Substitutions in a minibinder against HI0074

The target was the nucleotidyltransferase substrate binding protein HI0074 from Cellulosilyticum.

Target sequence: METTFCREGKSLSYAELTQMLGNMIEKNILGELDQEALEKFYLRLFETTYAKIRDYLELKNYKVVNYRQGLLTASQVKLITKPEVWYEALERKNLIDQGKTTDHLRRFIIDTYYEEMRVLLSVLGEK

Starting binder sequence: MSKEEKIKNLEGQKKLFELFKEIVIKEGDETAAAGSSAKAKRKKSELDKMEEKVKDDIKLVESKIKKLKQ

This is the structural model for those sequences.
Amino acid sequence: METTFCREGKSLSYAELTQMLGNMIEKNILGELDQEALEKFYLRLFETTYAKIRDYLELKNYKVVNYRQGLLTASQVKLITKPEVWYEALERKNLIDQGKTTDHLRRFIIDTYYEEMRVLLSVLGEK
Amino acid sequence: MSKEEKIKNLEGQKKLFELFKEIVIKEGDETAAAGSSAKAKRKKSELDKMEEKVKDDIKLVESKIKKLKQ
Repeated sequence: METTFCREGKSLSYAELTQMLGNMIEKNILGELDQEALEKFYLRLFETTYAKIRDYLELKNYKVVNYRQGLLTASQVKLITKPEVWYEALERKNLIDQGKTTDHLRRFIIDTYYEEMRVLLSVLGEK
Repeated sequence: MSKEEKIKNLEGQKKLFELFKEIVIKEGDETAAAGSSAKAKRKKSELDKMEEKVKDDIKLVESKIKKLKQ
């Protein structure tokens, strides 16, 4: 049971972020980013999105001690439905943080990660 | 890609990061308005750090534009 204020307040900024990414995909703006800009944008996107997951879990009195444990818990409580996508997203973030390459990042964002963001938005907006 | 096309693409990138920054600032303001609990303070601090990261992203793009216009 969530309060409408908590859901709507946090969902409004997340909804705007999801809409921004959707617009970038539709208008092929994501394709115009060079690799460095794409990686920076992805890091910001992942960190912001994960914070929404952690905030929800903590609101529900679950402890979150690291990224991987947070995603596992999120899957167990059905906040996310495809945990393998989020584990891949985390791995890609970690590679970028380490200065390593991650292949096909643009395609991953467009074909896979955006859909999971939309699913998360829908779940956060339920009830 | 021509110099002019590169600058146009970089200006689009800058606009994108500026929009992202506006979303982060908005959430930060909403978090501060919601209260001063320990969780709210942590979230505000995280959003402030994210805002600074996005500002650095924008500065990098601006530097690339300036370099091309020299």

All structures and binding changes described here were computed, not measured.

The first variant, Q13E with L16F, was predicted to bind far worse than the starting design. On the binder's first helix, Gln13 had rested against target Leu33, and Leu16 had sat among target Met20, Met24, Leu33 and Phe41. A carboxylate may be unwelcome beside this greasy patch, but the variant could not be placed reliably, and neither substitution could be singled out. The starting sequence remained the working design.

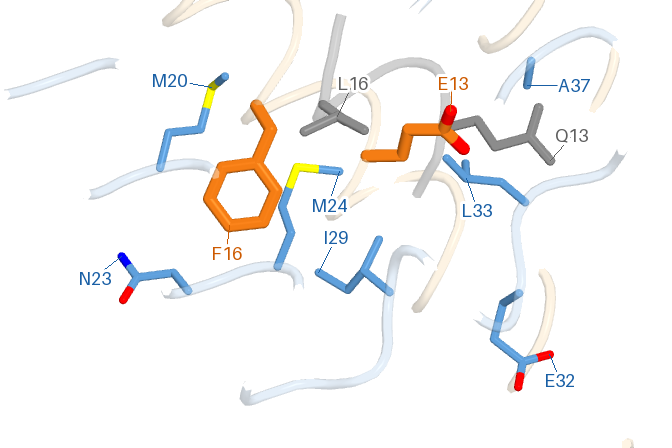
L16F and Q13E near target Met20, Met24 and Leu33, with old side chains in gray, new ones in orange and target residues in blue. Only one of the repeated predictions is pictured each time, with dashes for its possible hydrogen bonds; the discussion ignores those that don't recur across predictions.

E30L with K53R was predicted to be severely damaging. Binder Glu30 had no stable partner, whereas Lys53, on the second helix, had lain along target Arg44 and formed a salt bridge to target Glu47. Arginine keeps the charge, but its broader head might fit poorly beside Arg44. No dependable complex emerged in which to check this.

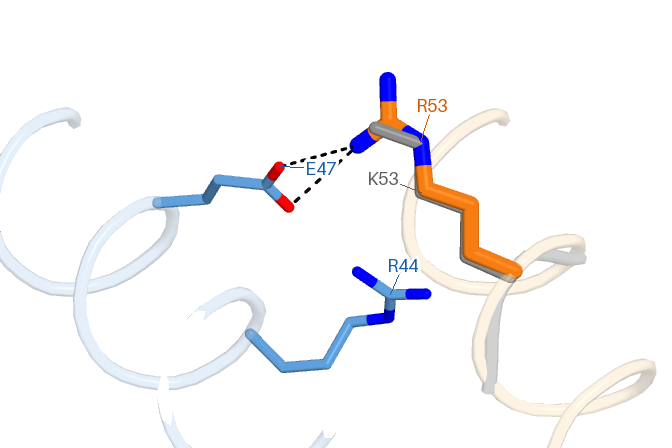
K53R beside target Arg44 and Glu47.

Combining F20Y with E46M made predicted binding much worse. Binder Phe20 had nestled among target Leu17, Met20, Phe41 and Arg44, and binder Glu46 had paired with target Arg54. The variant's position was uncertain. A hydroxyl in a largely nonpolar site could have been responsible, as could the loss of the acid facing Arg54.

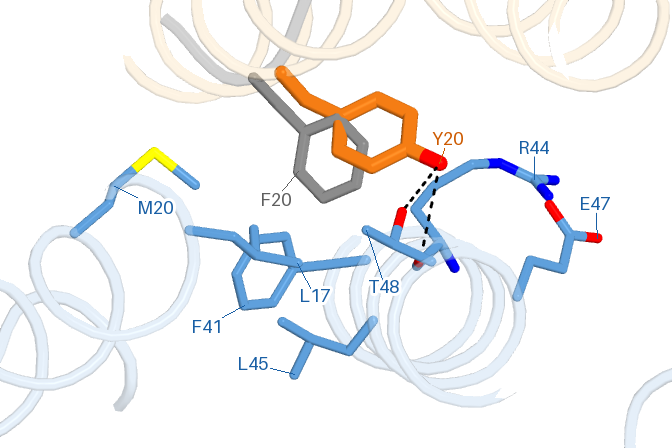
F20Y among target Leu17, Met20, Phe41 and Arg44.

R42D with K53R was predicted to be highly damaging, leaving no credible binding mode. Arg42, on the binder's second helix, had bridged to target Asp55 and Glu58 despite lying close to target Arg54. An aspartate would probably repel those acids, although K53R had already appeared in one poor variant and may have contributed here.

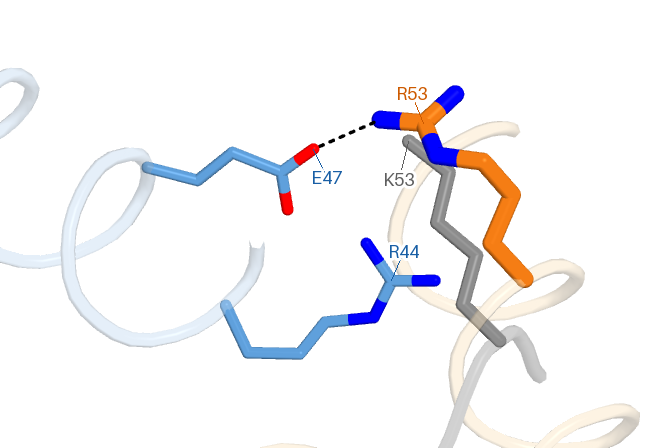
K53R with target Arg44 and Glu47.

The variant carrying F20R and K43P was predicted to bind far worse and found no settled position. It put a charge in place of the binder's hydrophobic Phe20 and removed Lys43, the salt-bridge partner of target Asp55. Proline also lacks the backbone NH that a helix needs, so it may have distorted the second helix.

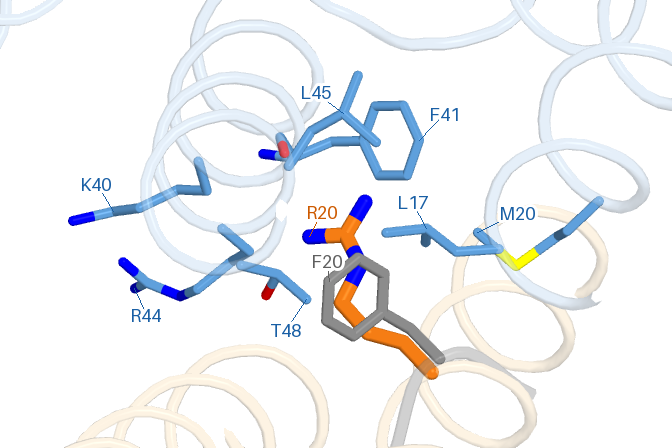
F20R laid onto the earlier design's pose, near target Leu17, Met20, Phe41 and Arg44.

For F20D with K39A, the prediction was much worse binding, again without a reliable complex. Binder Lys39 had only grazed target Glu58, which made position 20 the likelier cause. Aspartate is short and costly to strip of water, a poor replacement for a ring against target Leu17, Met20 and Phe41.

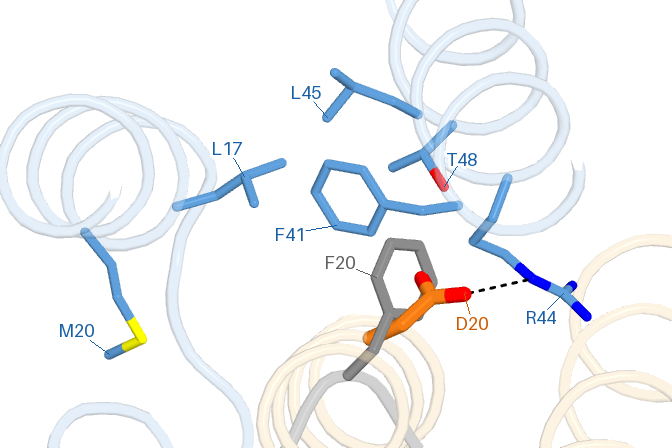
F20D facing target Leu17, Met20, Phe41 and Arg44.

L19K with K64R was predicted to be advantageous and became the working design. On the first helix, Lys19 leaned on target Met20 as the leucine had. Near the end of the second, Arg64 kept the salt bridges to target Asp34 and Glu36, while binder Leu60 lost its contact with Glu36. These contacts did not explain the gain.

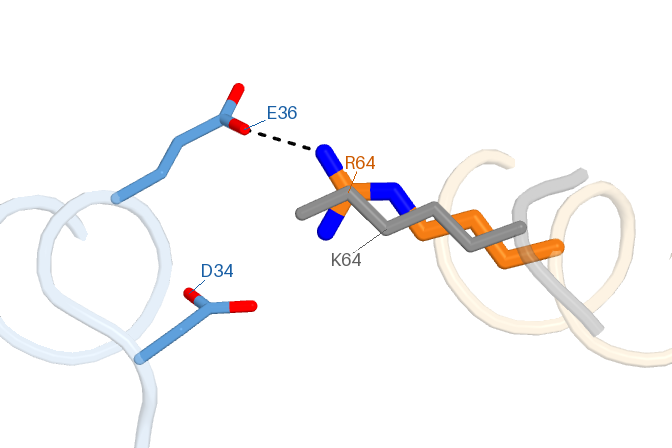
K64R opposite target Asp34 and Glu36.

Adding A33Y and K53D to this design was predicted to be strongly damaging. Binder position 33 made no lasting contact before or after. Asp53 lost the lysine's salt bridge to target Glu47 and only brushed target Arg44, from which binder Met50 also came away. A short acid near Glu47 plausibly cost both packing and charge complementarity.

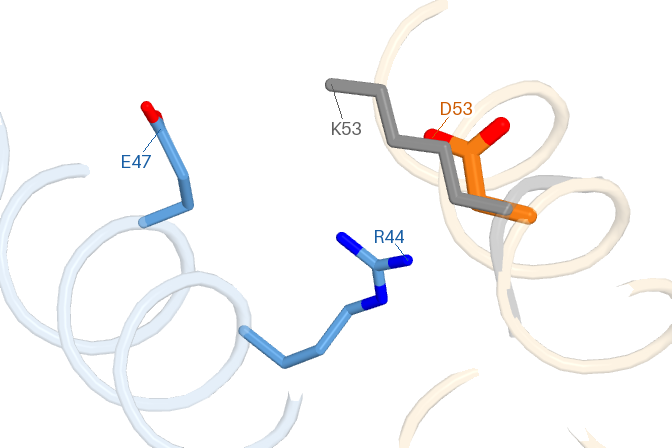
K53D next to target Arg44 and Glu47.

With F20I and R64I, the binder was predicted to bind far worse and could not be positioned with confidence. Isoleucine at 64 could not replace the salt bridges to target Asp34 and Glu36. At 20, its branch close to the backbone may have fitted badly where the ring had met target Leu17, Met20, Phe41, Arg44 and Thr48.

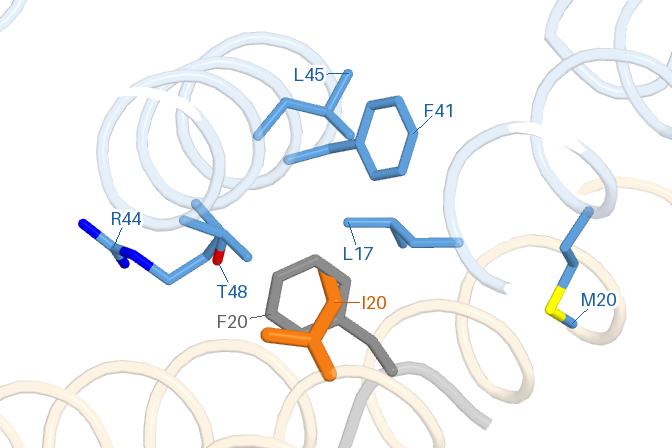
F20I among target Leu17, Met20, Phe41 and Thr48.

Q13Y with F20L was predicted to bind better, and both were carried forward. Where binder Gln13 had touched only target Leu33, Tyr13 lay against target Leu30, Gly31, Ala37, Leu38 and Phe41 and hydrogen-bonded to the Gly31 backbone. Tyrosine suits such a site, offering a ring to the nonpolar side chains and a hydroxyl to the loop. Binder Met1 and Asn9 also reached target Leu33, which binder Leu16 left, and binder Leu10 met target Asp34. Leu20 kept only the packing against target Arg44, so the tyrosine seemed the likelier source of the gain, though it was not tested alone.

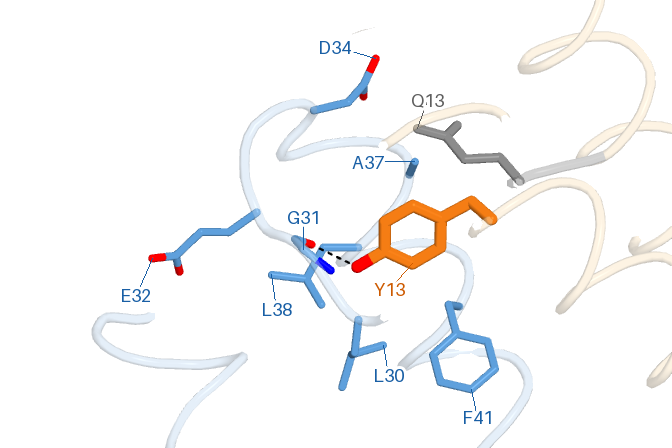
Q13Y with target Leu30, Gly31, Ala37, Leu38 and Phe41.

K39R with D57T was predicted to be very damaging and gave no trustworthy complex. Binder Lys39 had scarcely reached target Glu58, but Asp57, further along the second helix, had formed a salt bridge with target Arg44. Neutral threonine cannot supply that pairing, which suggested that the acid mattered.

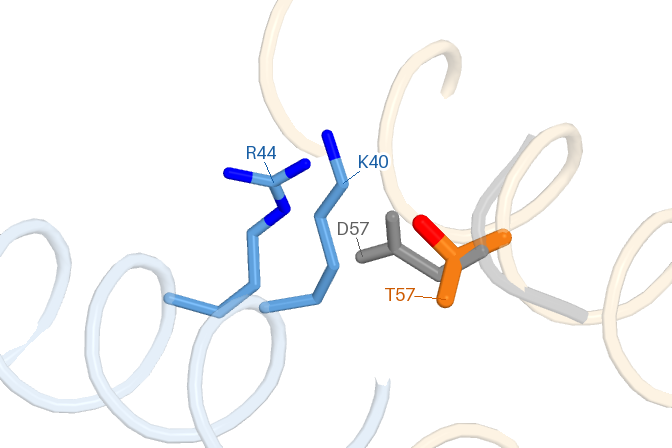
D57T laid onto the earlier design's pose, beside target Lys40 and Arg44.

K26R with K53Y was predicted to be tolerated, without a gain, so the working design stood. Binder Arg26 preserved the salt bridge to target Glu16. Tyr53 gave up the bridge to target Glu47 but still lay along target Arg44, suggesting that this charge pair was dispensable when a suitable side chain maintained the packing.

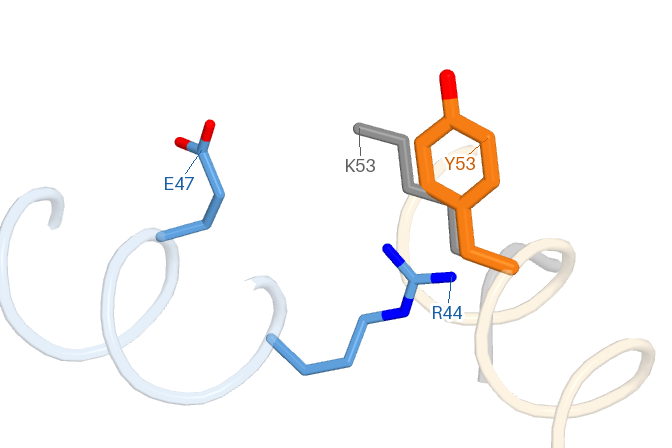
K53Y alongside target Arg44 and Glu47.

Predicted binding became far worse with F17L and K59E. On the first helix, Phe17 had pressed against target Lys40 and Phe41, whereas Leu17 held no steady contact, perhaps for lack of reach. The binder's N-terminal contacts also slid from target Leu33 and Asp34 toward Glu32. Binder position 59 stayed off the interface, although its charge reversal could have acted indirectly.

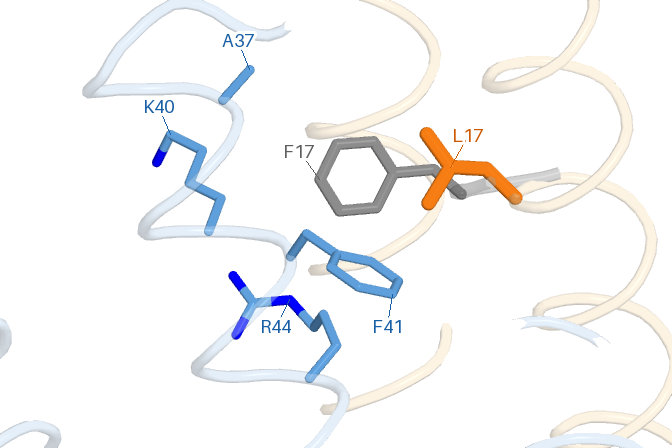
F17L near target Ala37, Lys40, Phe41 and Arg44.

K19L with K53Y left predicted binding about the same and was not kept. The restored Leu19 touched target Met20 just as the lysine had, and Tyr53 again retained target Arg44 while losing the bridge to Glu47. Neither binder position appeared to require a positive charge.

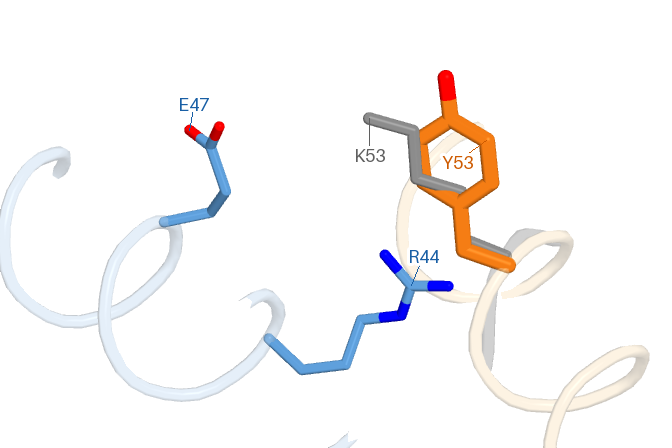
K53Y near target Arg44 and Glu47.

G12R with Y13K was predicted to be severely damaging, with no well-defined complex. Lysine removed the binder ring that had covered target Ala37, Leu38 and Phe41, along with the hydroxyl suited to the nearby loop. Binder Gly12 had lain just within reach of target Ile29, so a bulky arginine there may also have crowded that loop.

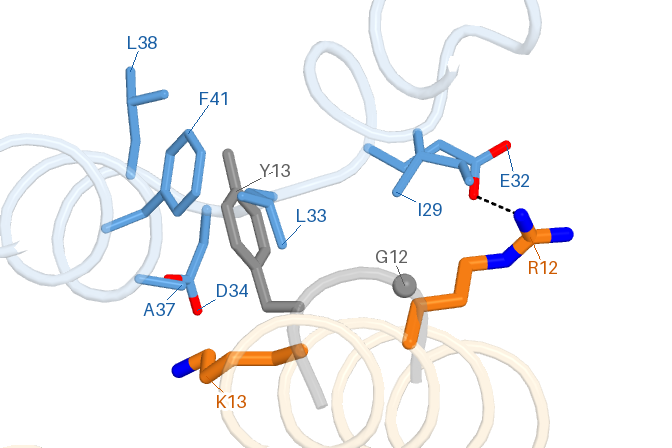
Y13K and G12R near target Ile29, Leu33, Ala37, Leu38 and Phe41.

K8R with L16Y was predicted to be advantageous and became the working design. Binder Lys8 had lacked a stable partner, but Arg8 hydrogen-bonded to the backbone of target Lys27 and Asn28, a natural role for a guanidinium group. Tyr16 kept the leucine's contacts with target Met24 and Phe41 and exchanged Met20 for Leu17 and Leu45, its longer side chain spanning the hydrophobic face. Binder Phe17 also gained target Arg44, and binder Lys19 paired with target Glu16, while a few other contacts lapsed. Either substitution, or both, could have supplied the benefit.

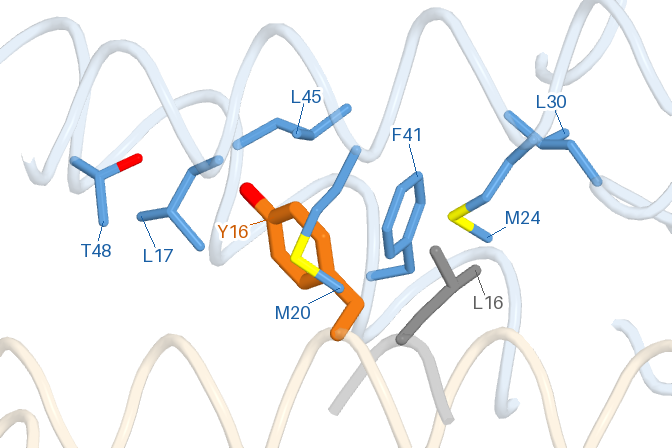
L16Y among target Leu17, Met20, Met24, Phe41 and Leu45.

K15R with E46Q was predicted to be neutral and was not adopted. Binder Arg15 remained peripheral, skimming target Met20 and Ile29, and Gln46 reduced the salt bridge with target Arg54 to a glancing touch. That bridge therefore seemed to contribute little, which cast more suspicion on F20Y in its earlier pairing with E46M.

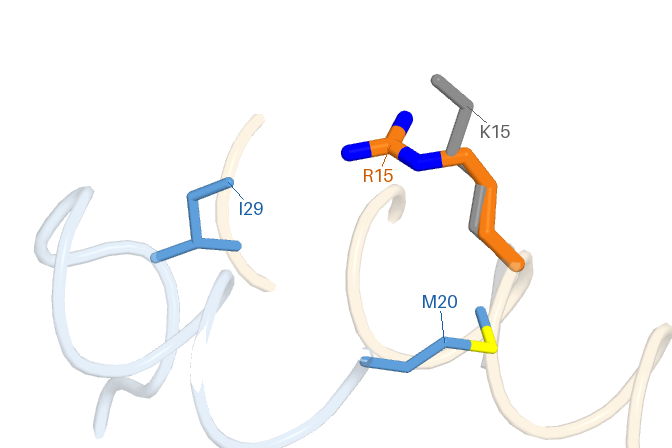
K15R beside target Met20 and Ile29.

The variant with R8E and F17L was predicted to bind worse. Glu8, unable to donate hydrogen bonds from its side chain, lost the hold on the backbone of target Lys27 and Asn28. Leu17 lost the ring's contacts with target Lys40, Phe41 and Arg44, and the binder shifted. Leucine had now disengaged in two settings, supporting a need for the larger ring without isolating it.

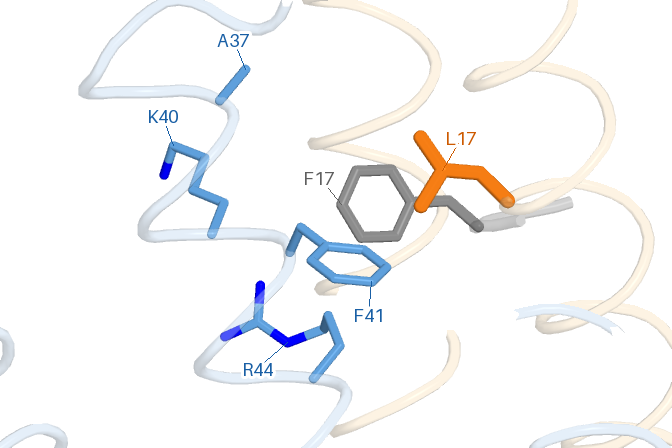
F17L opposite target Lys40, Phe41 and Arg44.

K19A with V54L was predicted to be tolerated, leaving the working design unchanged. Binder Ala19 still touched target Met20 but lost Leu17 and the salt bridge to Glu16. Binder Leu54 packed against target Arg44, which the valine had hardly reached. The effects may have offset each other, or both may have been small.

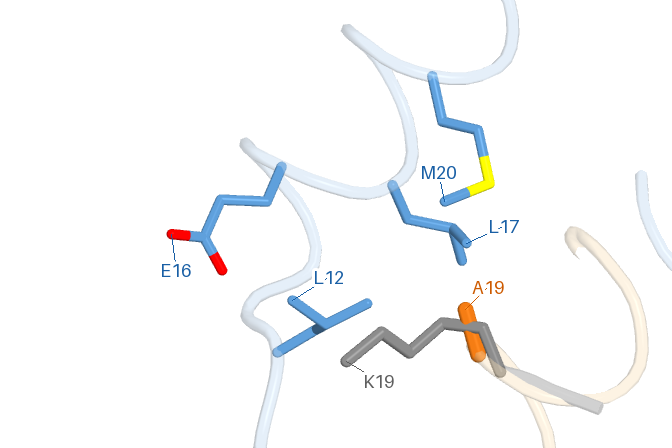
K19A near target Leu12, Glu16, Leu17 and Met20.

The best design overall carried K8R, Q13Y, L16Y, L19K, F20L and K64R. It was predicted to bind far better than the starting design, with a confidently modelled interface.

Final binder sequence: MSKEEKIRNLEGYKKYFEKLKEIVIKEGDETAAAGSSAKAKRKKSELDKMEEKVKDDIKLVESRIKKLKQ

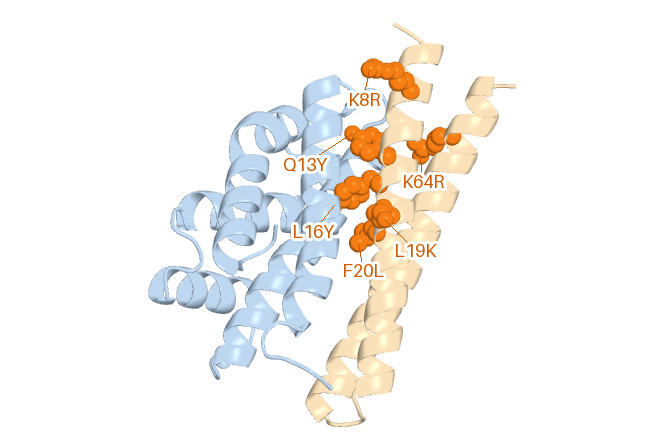
The final complex, with the target in pale blue, the binder in pale orange and side chains that differ from the start as orange spheres.

For this target, the predictions favor a first helix that surrounds target Phe41 with aromatic side chains: Tyr13, which also hydrogen-bonds to the target's Gly31 backbone, Tyr16 and Phe17. Beside them, binder position 20 suits leucine or phenylalanine, and Arg8 extends the interface to the backbone of target Lys27 and Asn28. On the second helix they favor complementary charges, with binder Arg42 facing target Glu58, Lys43 facing Asp55, Asp57 facing Arg44, and Arg64 facing Asp34 and Glu36. Binder position 53 accepts lysine or tyrosine along target Arg44, while 15, 19, 26, 46 and 54 allow some variation.

Because substitutions came in pairs, the individual cautions are inferences. The predictions argue against a charge at binder position 13, leucine at 17, and charged residues, tyrosine or isoleucine at 20. They also disfavor acids at 8, 42 or 53, arginine at 53, proline within the second helix, and removal of the charges at 57 and 64.